# Editing a minibinder against a Salmonella DUF2997 protein

The target was a DUF2997 domain-containing protein from Salmonella enterica.

Target sequence: MTVRVTFEFTHTEDRIDVVSDIESVGEGCCTCEMAFAAITVANVKEAVGTIRQALQADPALFRVASDGSVH

Starting binder sequence: SPAVFLKFFARAMEKVTEVLIRRLRASGAPRYRVTMEITSESISNLMSKFAEPADEAHESGDEEEMDRVASEMARALLGMVKGVPENN

Predicted structure:
Amino acid sequence: MTVRVTFEFTHTEDRIDVVSDIESVGEGCCTCEMAFAAITVANVKEAVGTIRQALQADPALFRVASDGSVH
Amino acid sequence: SPAVFLKFFARAMEKVTEVLIRRLRASGAPRYRVTMEITSESISNLMSKFAEPADEAHESGDEEEMDRVASEMARALLGMVKGVPENN
Repeated sequence: MTVRVTFEFTHTEDRIDVVSDIESVGEGCCTCEMAFAAITVANVKEAVGTIRQALQADPALFRVASDGSVH
Repeated sequence: SPAVFLKFFARAMEKVTEVLIRRLRASGAPRYRVTMEITSESISNLMSKFAEPADEAHESGDEEEMDRVASEMARALLGMVKGVPENN
């Protein structure tokens, strides 16, 4: 009894987007697994929204520092 | 408590998402496909490992401890995902 969540993160010029899919695999009722999957998708979408706003404020956010990191 | 666990899960998933986006940007690919398989066993394992630490951190009100627990949960969640950069 498995619920499979798939995220597809895309990066275009100034924007990061996410598309999600929830699929149940196997027989039987997956009520708890489906609820957890739905919560996971909601959390990821919320996080992408927050990150998108942060990137607008600082486009260098989440980049590897190129001028100071040789460690 | 279930409510506290879900609060920490949300914080952990924000950290996971940040990591996945960094991987996308570092890969140079236009897309990054990530799959997570959820079972009753995986939910149970997460709750048994993190429910008590999350409750304790929440009751303490110590933001550093709360962030530490959320970070540990994020690390565990990252172990549950499989990601593949896609060039098409």

Every structure and outcome below was predicted by computer, and none was measured in a laboratory.

## Round 1: Arg25Leu

Arg25, in the binder's first helix, hydrogen-bonded to the backbone of target Leu61 but lay close to the like-charged target Arg63. With leucine there, the modelled interface improved, and this design became the reference, the best so far and the base for further edits. Leu25 rested against target His11 and Phe62, while binder Ile21 and Tyr32 gained packing with target Phe9. Relieving charge repulsion and covering aromatic surface probably outweighed the lost hydrogen bond.

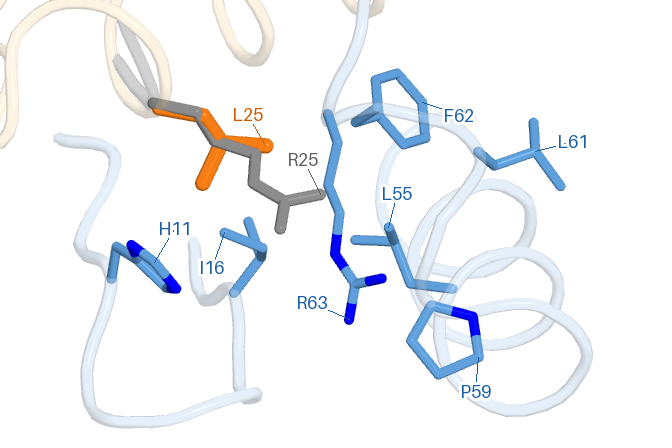
Arg25Leu, with the old side chain gray, the new one orange, and target residues including His11, Leu61, Phe62 and Arg63 blue. Dashes in these pictures mark polar contacts in a single prediction; some don't hold up in repeat predictions, and the text doesn't count them.

## Round 2: Glu37Asp

Glu37, on the binder's first strand, touched target Thr2 and Arg4 and formed a salt bridge with the latter. Shortening it to aspartate left predicted binding about the same, and the edit was not kept. Asp37 retained the Thr2 contact and the salt bridge, suggesting that either acid could reach the arginine.

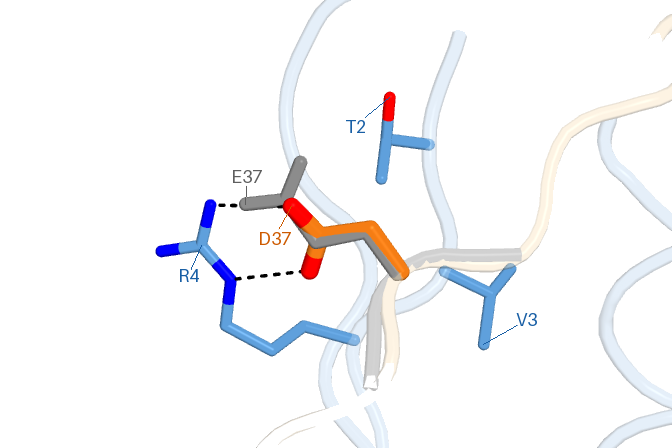
Glu37Asp beside target Thr2, Val3 and Arg4.

## Round 3: Leu24Ala

Leu24, in the binder's first helix, lay across target Phe9, Thr10 and His11. Replacing it with alanine was predicted to weaken binding, so leucine stayed. Ala24 only grazed Phe9 and His11. A lone methyl group was probably too small to fill the space between the binder's helix and the target's strand.

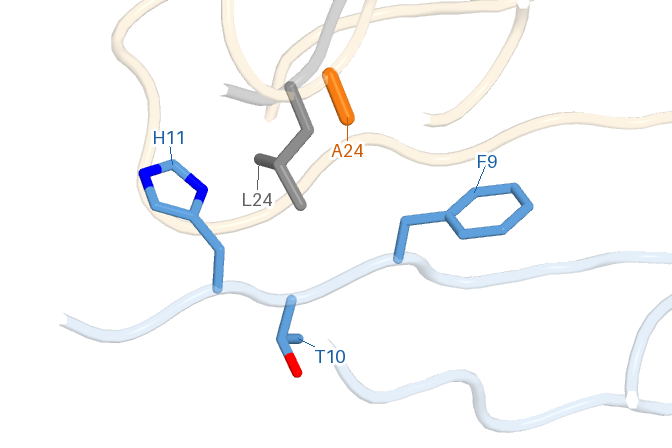
Leu24Ala beside target Phe9, Thr10 and His11.

## Round 4: Ile21Met/Arg22Asn/Tyr32Ser

In the binder's first helix, Ile21 touched target Phe9, Ile16 and Ile51, and Arg22 leaned on target Phe62. Tyr32, on the binder's first strand, met target Phe9 through both packing and a backbone hydrogen bond. The modelled interface deteriorated, and the reference stood.

Met21 kept the same partners, but Asn22 lost Phe62 and Ser32 held only the backbone bond. Reduced cover for these aromatic rings may explain the result, although no single edit could be blamed.

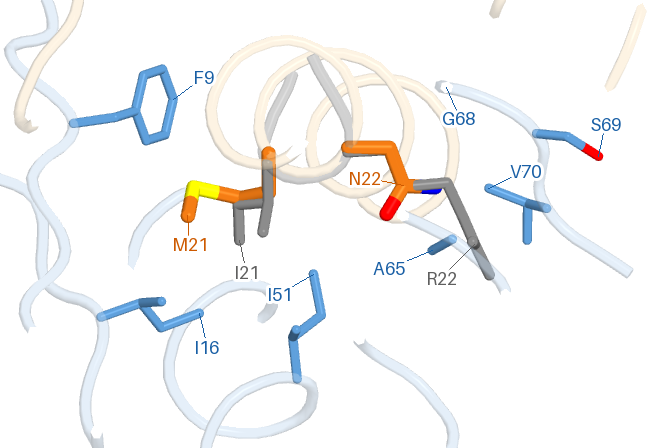
Ile21Met and Arg22Asn near target Phe9, Ile16, Ile51, Ala65 and Ser69.

## Round 5: Leu24Glu

Binder Leu24, the neighbor of target Phe9, Thr10 and His11, became glutamate. This edit was predicted to diminish binding and was dropped. Glu24 reached the same residues and added a hydrogen bond to His11, but binder Pro30 lost its backbone bond to that histidine, and binder Tyr32 lost its packing with Phe9. Together with the alanine result, this suggested a need for nonpolar bulk, since a carboxylate is costly to withdraw from water.

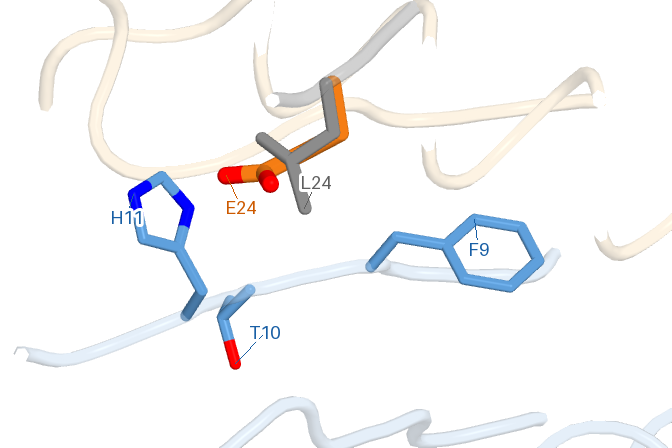
Leu24Glu beside target Phe9, Thr10 and His11.

## Round 6: Glu18Val

Glu18, in the binder's first helix, lay against target Phe62. Valine made no appreciable difference to the modelled interface, so glutamate remained. Val18 touched target Ile51 instead. Binder Arg22 also lost Phe62, while binder Leu25 picked up target Ala65 and Ser66, and the gains and losses may simply have cancelled.

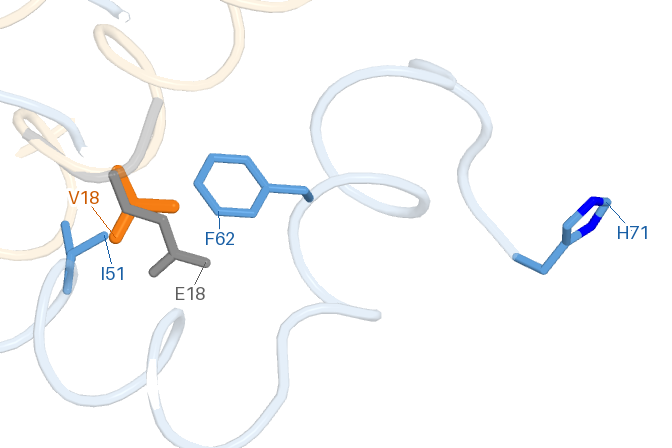
Glu18Val near target Ile51, Phe62 and His71.

## Round 7: Phe9His/Ser48Ala/Glu86Leu

The binder's own Phe9, in its first helix, sat against Phe36, Ile39 and Thr40 of the target's helix. Binder Ser48, in the second helix, and Glu86, in the second strand, had no lasting target contact. The combination was predicted to strengthen binding, and all three edits entered the reference.

His9 preserved the packing and added hydrogen bonds to target Thr40 and Asn43. Ala48 had no stable partner, Leu86 just brushed target Glu8, and binder Arg33 gained contact with Glu8. A ring that could both pack and hydrogen-bond plausibly suited this partly polar patch. Removing an acid near Glu8 may also have helped, and the round did not separate these effects.

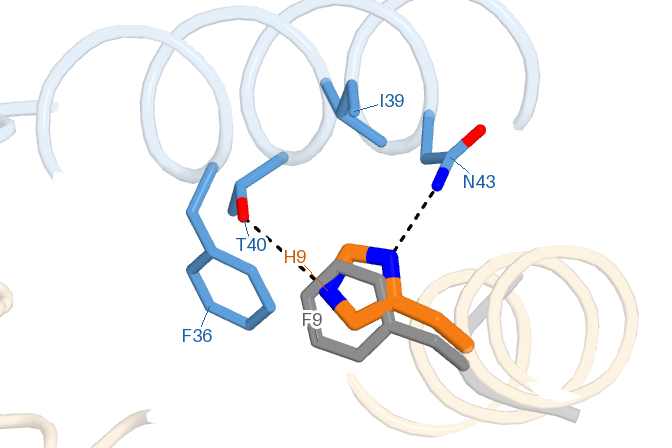
Phe9His beside target Phe36, Ile39, Thr40 and Asn43.

## Round 8: Arg31His/Tyr32Trp/Ile43Phe

On the binder's first strand, Arg31 formed a salt bridge with target Glu8 and touched Thr10, while Tyr32 paired with the backbone of target Phe9. Ile43, in the binder's second helix, contacted target Glu33 and Phe36. The modelled interface deteriorated sharply, and the edits were discarded.

His31 hydrogen-bonded to Thr10 but lacked the salt bridge, Trp32 kept the backbone bond, and Phe43 touched only Phe36. The lost charge pair or the difficulty of fitting larger rings could have contributed.

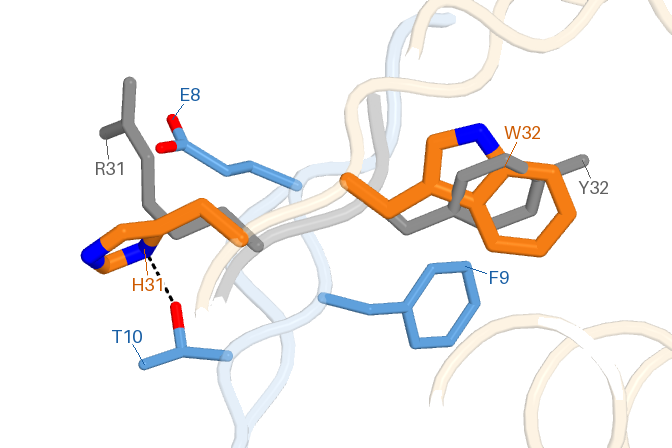
Arg31His and Tyr32Trp beside target Glu8, Phe9 and Thr10.

## Round 9: Asn45Asp

Asn45, in the binder's second helix, had no persistent contact with the target. Predicted binding was essentially unchanged with aspartate, and the reference was retained. Asp45 found no partner either, so its charge was presumably too remote to matter.

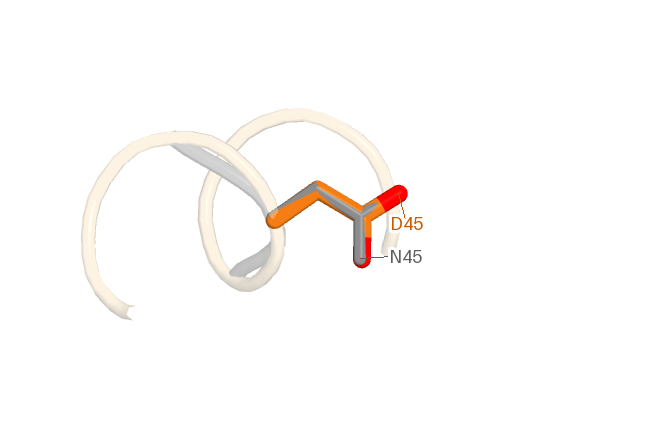
Asn45Asp, with no target residue near enough to be drawn.

## Round 10: Glu37Asp

Binder Glu37, still touching target Thr2 and paired with target Arg4, was shortened again, now in the reference from round 7. The modelled interface held level, and the edit was not adopted. Asp37 kept both interactions, which again suggested that side-chain length mattered little here.

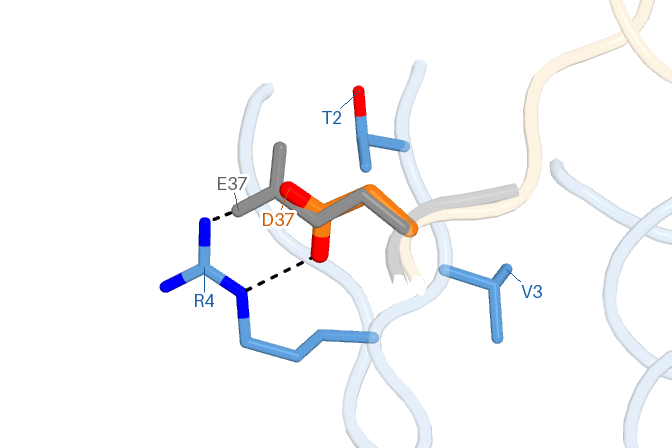
Glu37Asp with target Thr2, Val3 and Arg4.

## Round 11: Glu37Asp/Ala48Ser/Glu65Ala

The same edit beside target Thr2 and Arg4 was joined by edits at binder Ala48 and Glu65, in the second and third helices, neither of which engaged the target. The set had little effect on predicted binding and was left behind. Asp37 maintained its contacts, and Ser48 and Ala65 formed no stable ones. Because restoring Ser48 had no evident cost, Ser48Ala was an unlikely source of the gain in round 7.

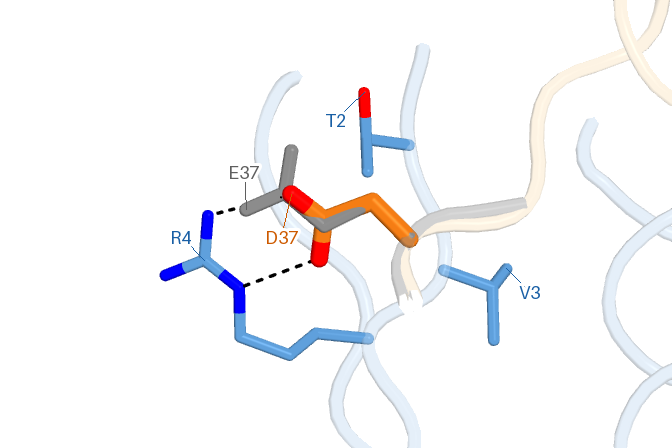
Glu37Asp near target Thr2, Val3 and Arg4.

## Round 12: Glu37Met

Methionine removed the charge of binder Glu37, which touched target Thr2 and formed the salt bridge with target Arg4. The modelled interface was about as good as before, so the reference did not change. Met37 lay against both residues without a salt bridge. Either packing compensated or the bridge was worth little, as is common for charge pairs exposed to water.

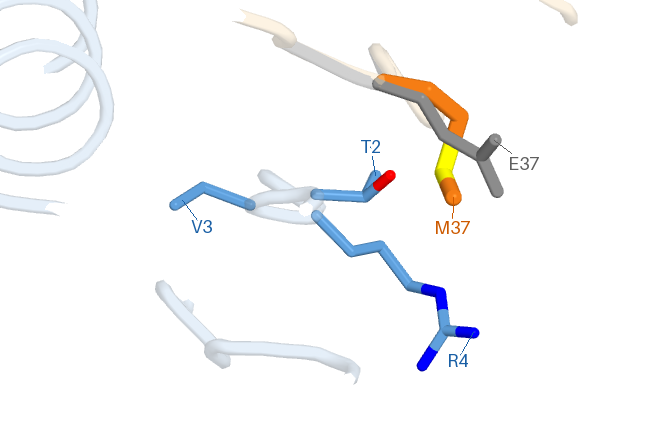
Glu37Met beside target Thr2, Val3 and Arg4.

## Round 13: His9Phe/Pro30Ser/His58Glu

Binder His9 touched target Phe36, Ile39 and Thr40 and hydrogen-bonded to Thr40 and Asn43. Pro30, in the loop before the binder's first strand, made a backbone bond with target His11, while binder His58, in the second helix, had no regular partner. Together the edits were predicted to weaken binding, and none was kept.

The restored phenylalanine retained the packing but lost the hydrogen bonds. Ser30 kept the backbone bond, Glu58 remained unengaged, and binder Arg33 lost its packing with target Glu8. This fitted a useful role for His9, though losing proline's rigidity was another possible cause.

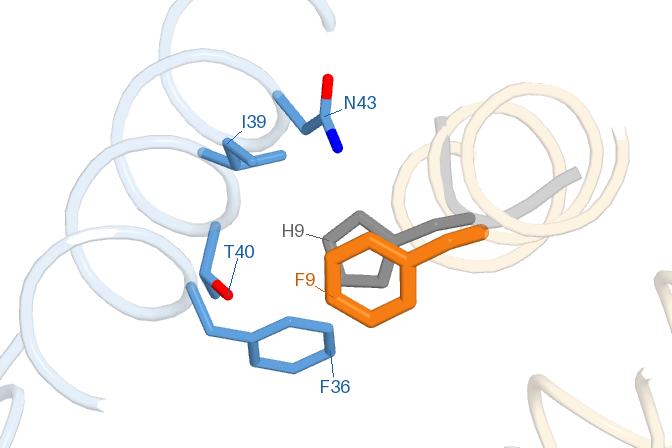
His9Phe beside target Phe36, Ile39, Thr40 and Asn43.

## Round 14: Met13Thr/Val34Ile/Ile38Tyr

Met13, in the binder's first helix, touched target Thr40 and Asn43. On the binder's first strand, Val34 paired with the backbone of target Phe7 and touched target Phe9, while Ile38 paired with target Val3 and nestled against target Glu33, Phe36 and Ala37. These edits were predicted to diminish binding greatly and were rejected.

The backbone bonds survived, but the side chains changed partners on the target. Thr13 met Asn43 and Val44, and Ile34 shifted to Phe7. Tyr38 left Glu33 and reached Val5 and Thr40, hydrogen-bonding to the latter. Binder His9 also lost target Ile39. The bulky tyrosine may have disturbed a close fit, but it was never tested alone.

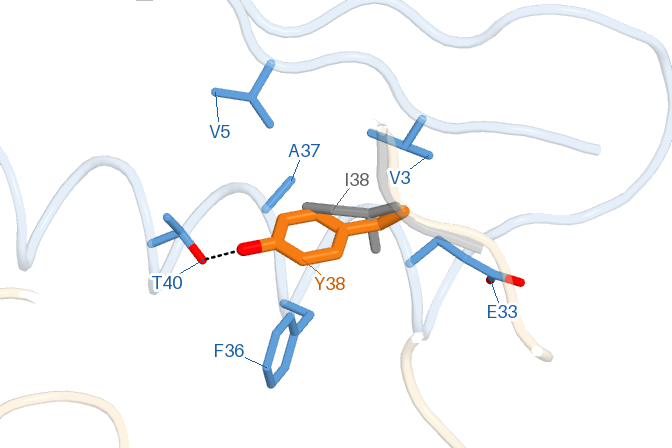
Ile38Tyr among target Val3, Val5, Glu33, Phe36, Ala37 and Thr40.

## Round 15: Pro30Ser/Arg68Glu/Ser71Glu

Binder Pro30 bonded to the backbone of target His11. In the binder's third helix, Arg68 had no lasting target contact and Ser71 only skimmed target Val70. The modelled interface deteriorated, leaving the reference in place.

Ser30 kept the backbone bond, and neither glutamate engaged the target. As in round 13, binder Arg33 lost its packing with target Glu8. The shared Pro30Ser edit may have loosened the entry to the strand, although the added negative charge could also have mattered.

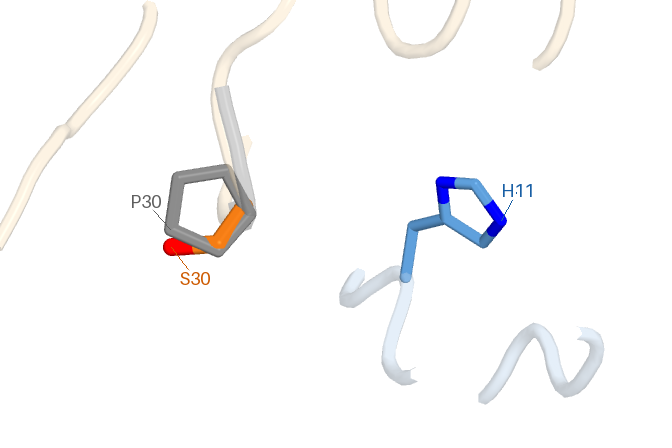
Pro30Ser beside target His11.

## Round 16: Arg22Gln/Pro30Ala/Thr39Asn

Binder Arg22 leaned on target Phe62, binder Pro30 bonded to target His11, and Thr39, in the loop after the binder's first strand, touched target Thr2. The three replacements were predicted to weaken binding and were set aside.

Gln22 lost Phe62, as did binder Glu18, which moved to target Ile51. Ala30 preserved the backbone bond, and Asn39 made only glancing contacts. Thinner packing and a more flexible loop were both plausible causes.

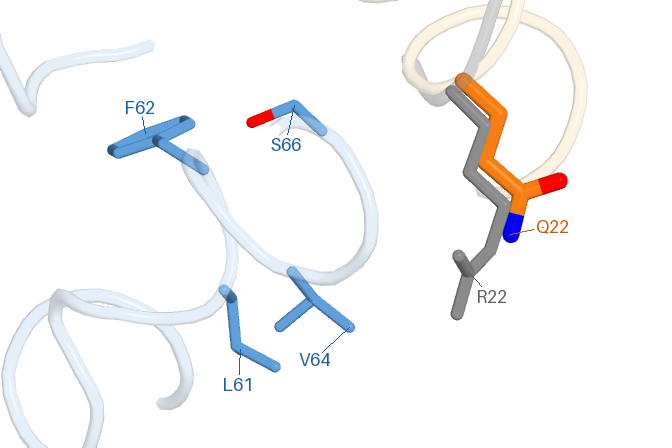
Arg22Gln near target Leu61, Phe62, Val64 and Ser66.

## Round 17: Arg31Thr

Binder Arg31 formed a salt bridge with target Glu8 and touched target Thr10. With threonine, predicted binding scarcely moved, and arginine stayed in the reference. Thr31 contacted both residues without the charge pair, perhaps helped by threonine's preference for strands. Loss of this bridge alone was therefore unlikely to explain round 8.

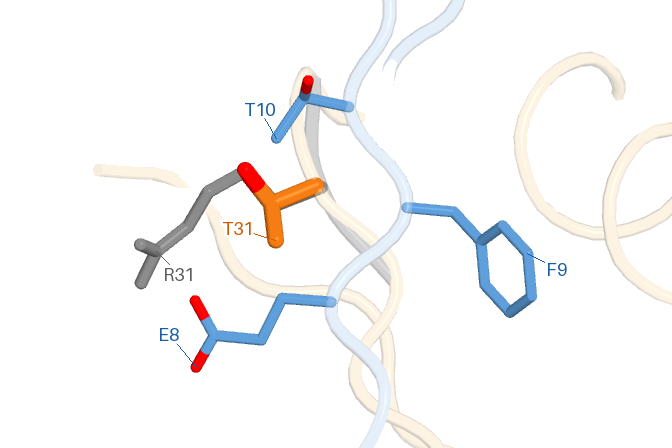
Arg31Thr beside target Glu8, Phe9 and Thr10.

## Round 18: Leu24Met/Ala26Phe/Ser71Ile

Binder Leu24 covered target Phe9, Thr10 and His11, Ala26 in the same helix had no stable partner, and binder Ser71 lightly touched target Val70. The modelled interface neither improved nor deteriorated noticeably, so the edits were not carried forward.

Met24 kept leucine's partners, Phe26 reached target Ser66, and Ile71 had no lasting contact. Methionine apparently supplied the nonpolar bulk that alanine and glutamate had lacked.

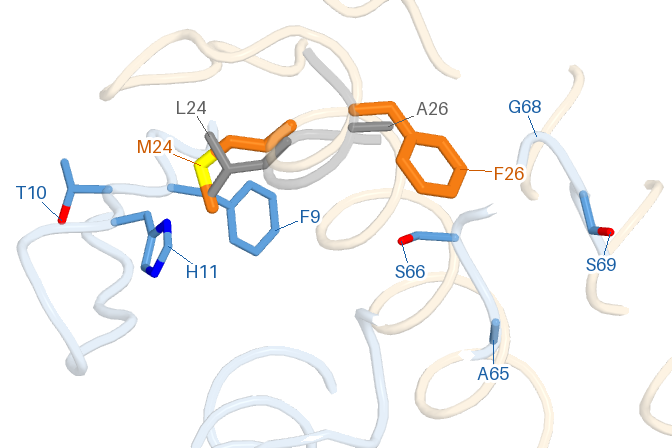
Leu24Met and Ala26Phe near target Phe9, Thr10, His11 and Ser66.

## The best design

The best design was the reference from round 7, carrying Phe9His/Arg25Leu/Ser48Ala/Glu86Leu. Together these edits were predicted to boost binding greatly over the start, and the interface was modelled with confidence.

Final binder sequence: SPAVFLKFHARAMEKVTEVLIRRLLASGAPRYRVTMEITSESISNLMAKFAEPADEAHESGDEEEMDRVASEMARALLGMVKGVPLNN

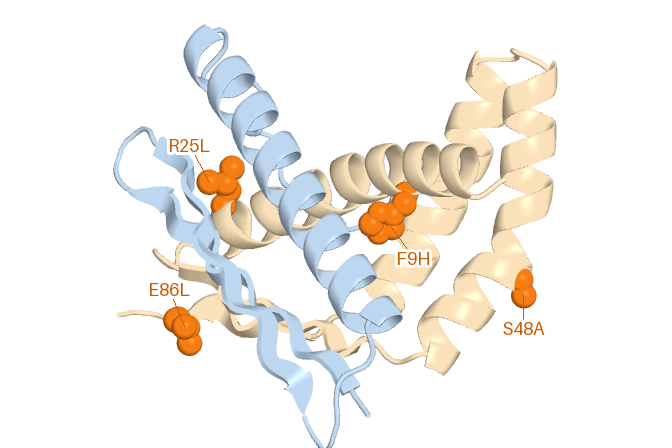
The final complex, with the target pale blue, the binder pale orange and side chains that differ from the start as orange spheres.

## What this target wants from a binder

The predictions favored a binder that paired a strand with the target's strand and laid a helix alongside. Binder residues 30, 32, 34, 36 and 38 made backbone hydrogen bonds with target His11, Phe9, Phe7, Val5 and Val3, respectively. Several poorer designs kept those bonds, so side-chain fit appeared to matter as well.

On the binder's first helix, the predictions favored sizeable nonpolar side chains: leucine, or apparently methionine, at 24, and leucine over arginine at 25, near target Phe62 and Arg63. At binder position 9 they appeared to favor histidine, which both packed and hydrogen-bonded, although that edit was never isolated. They also supported keeping binder Met13, Ile21, Arg22, Pro30, Tyr32, Val34, Ile38, Thr39 and Ile43, on evidence from combined edits only. Binder positions 18, 31, 37 and 45 tolerated the replacements tried, even where a salt bridge was lost.

The predictions argued against a small or charged side chain at binder position 24. More tentatively, they disfavored replacing Pro30, shortening Arg22, or putting large aromatic rings at 38 and 43, where isoleucine already fitted against the target's helix.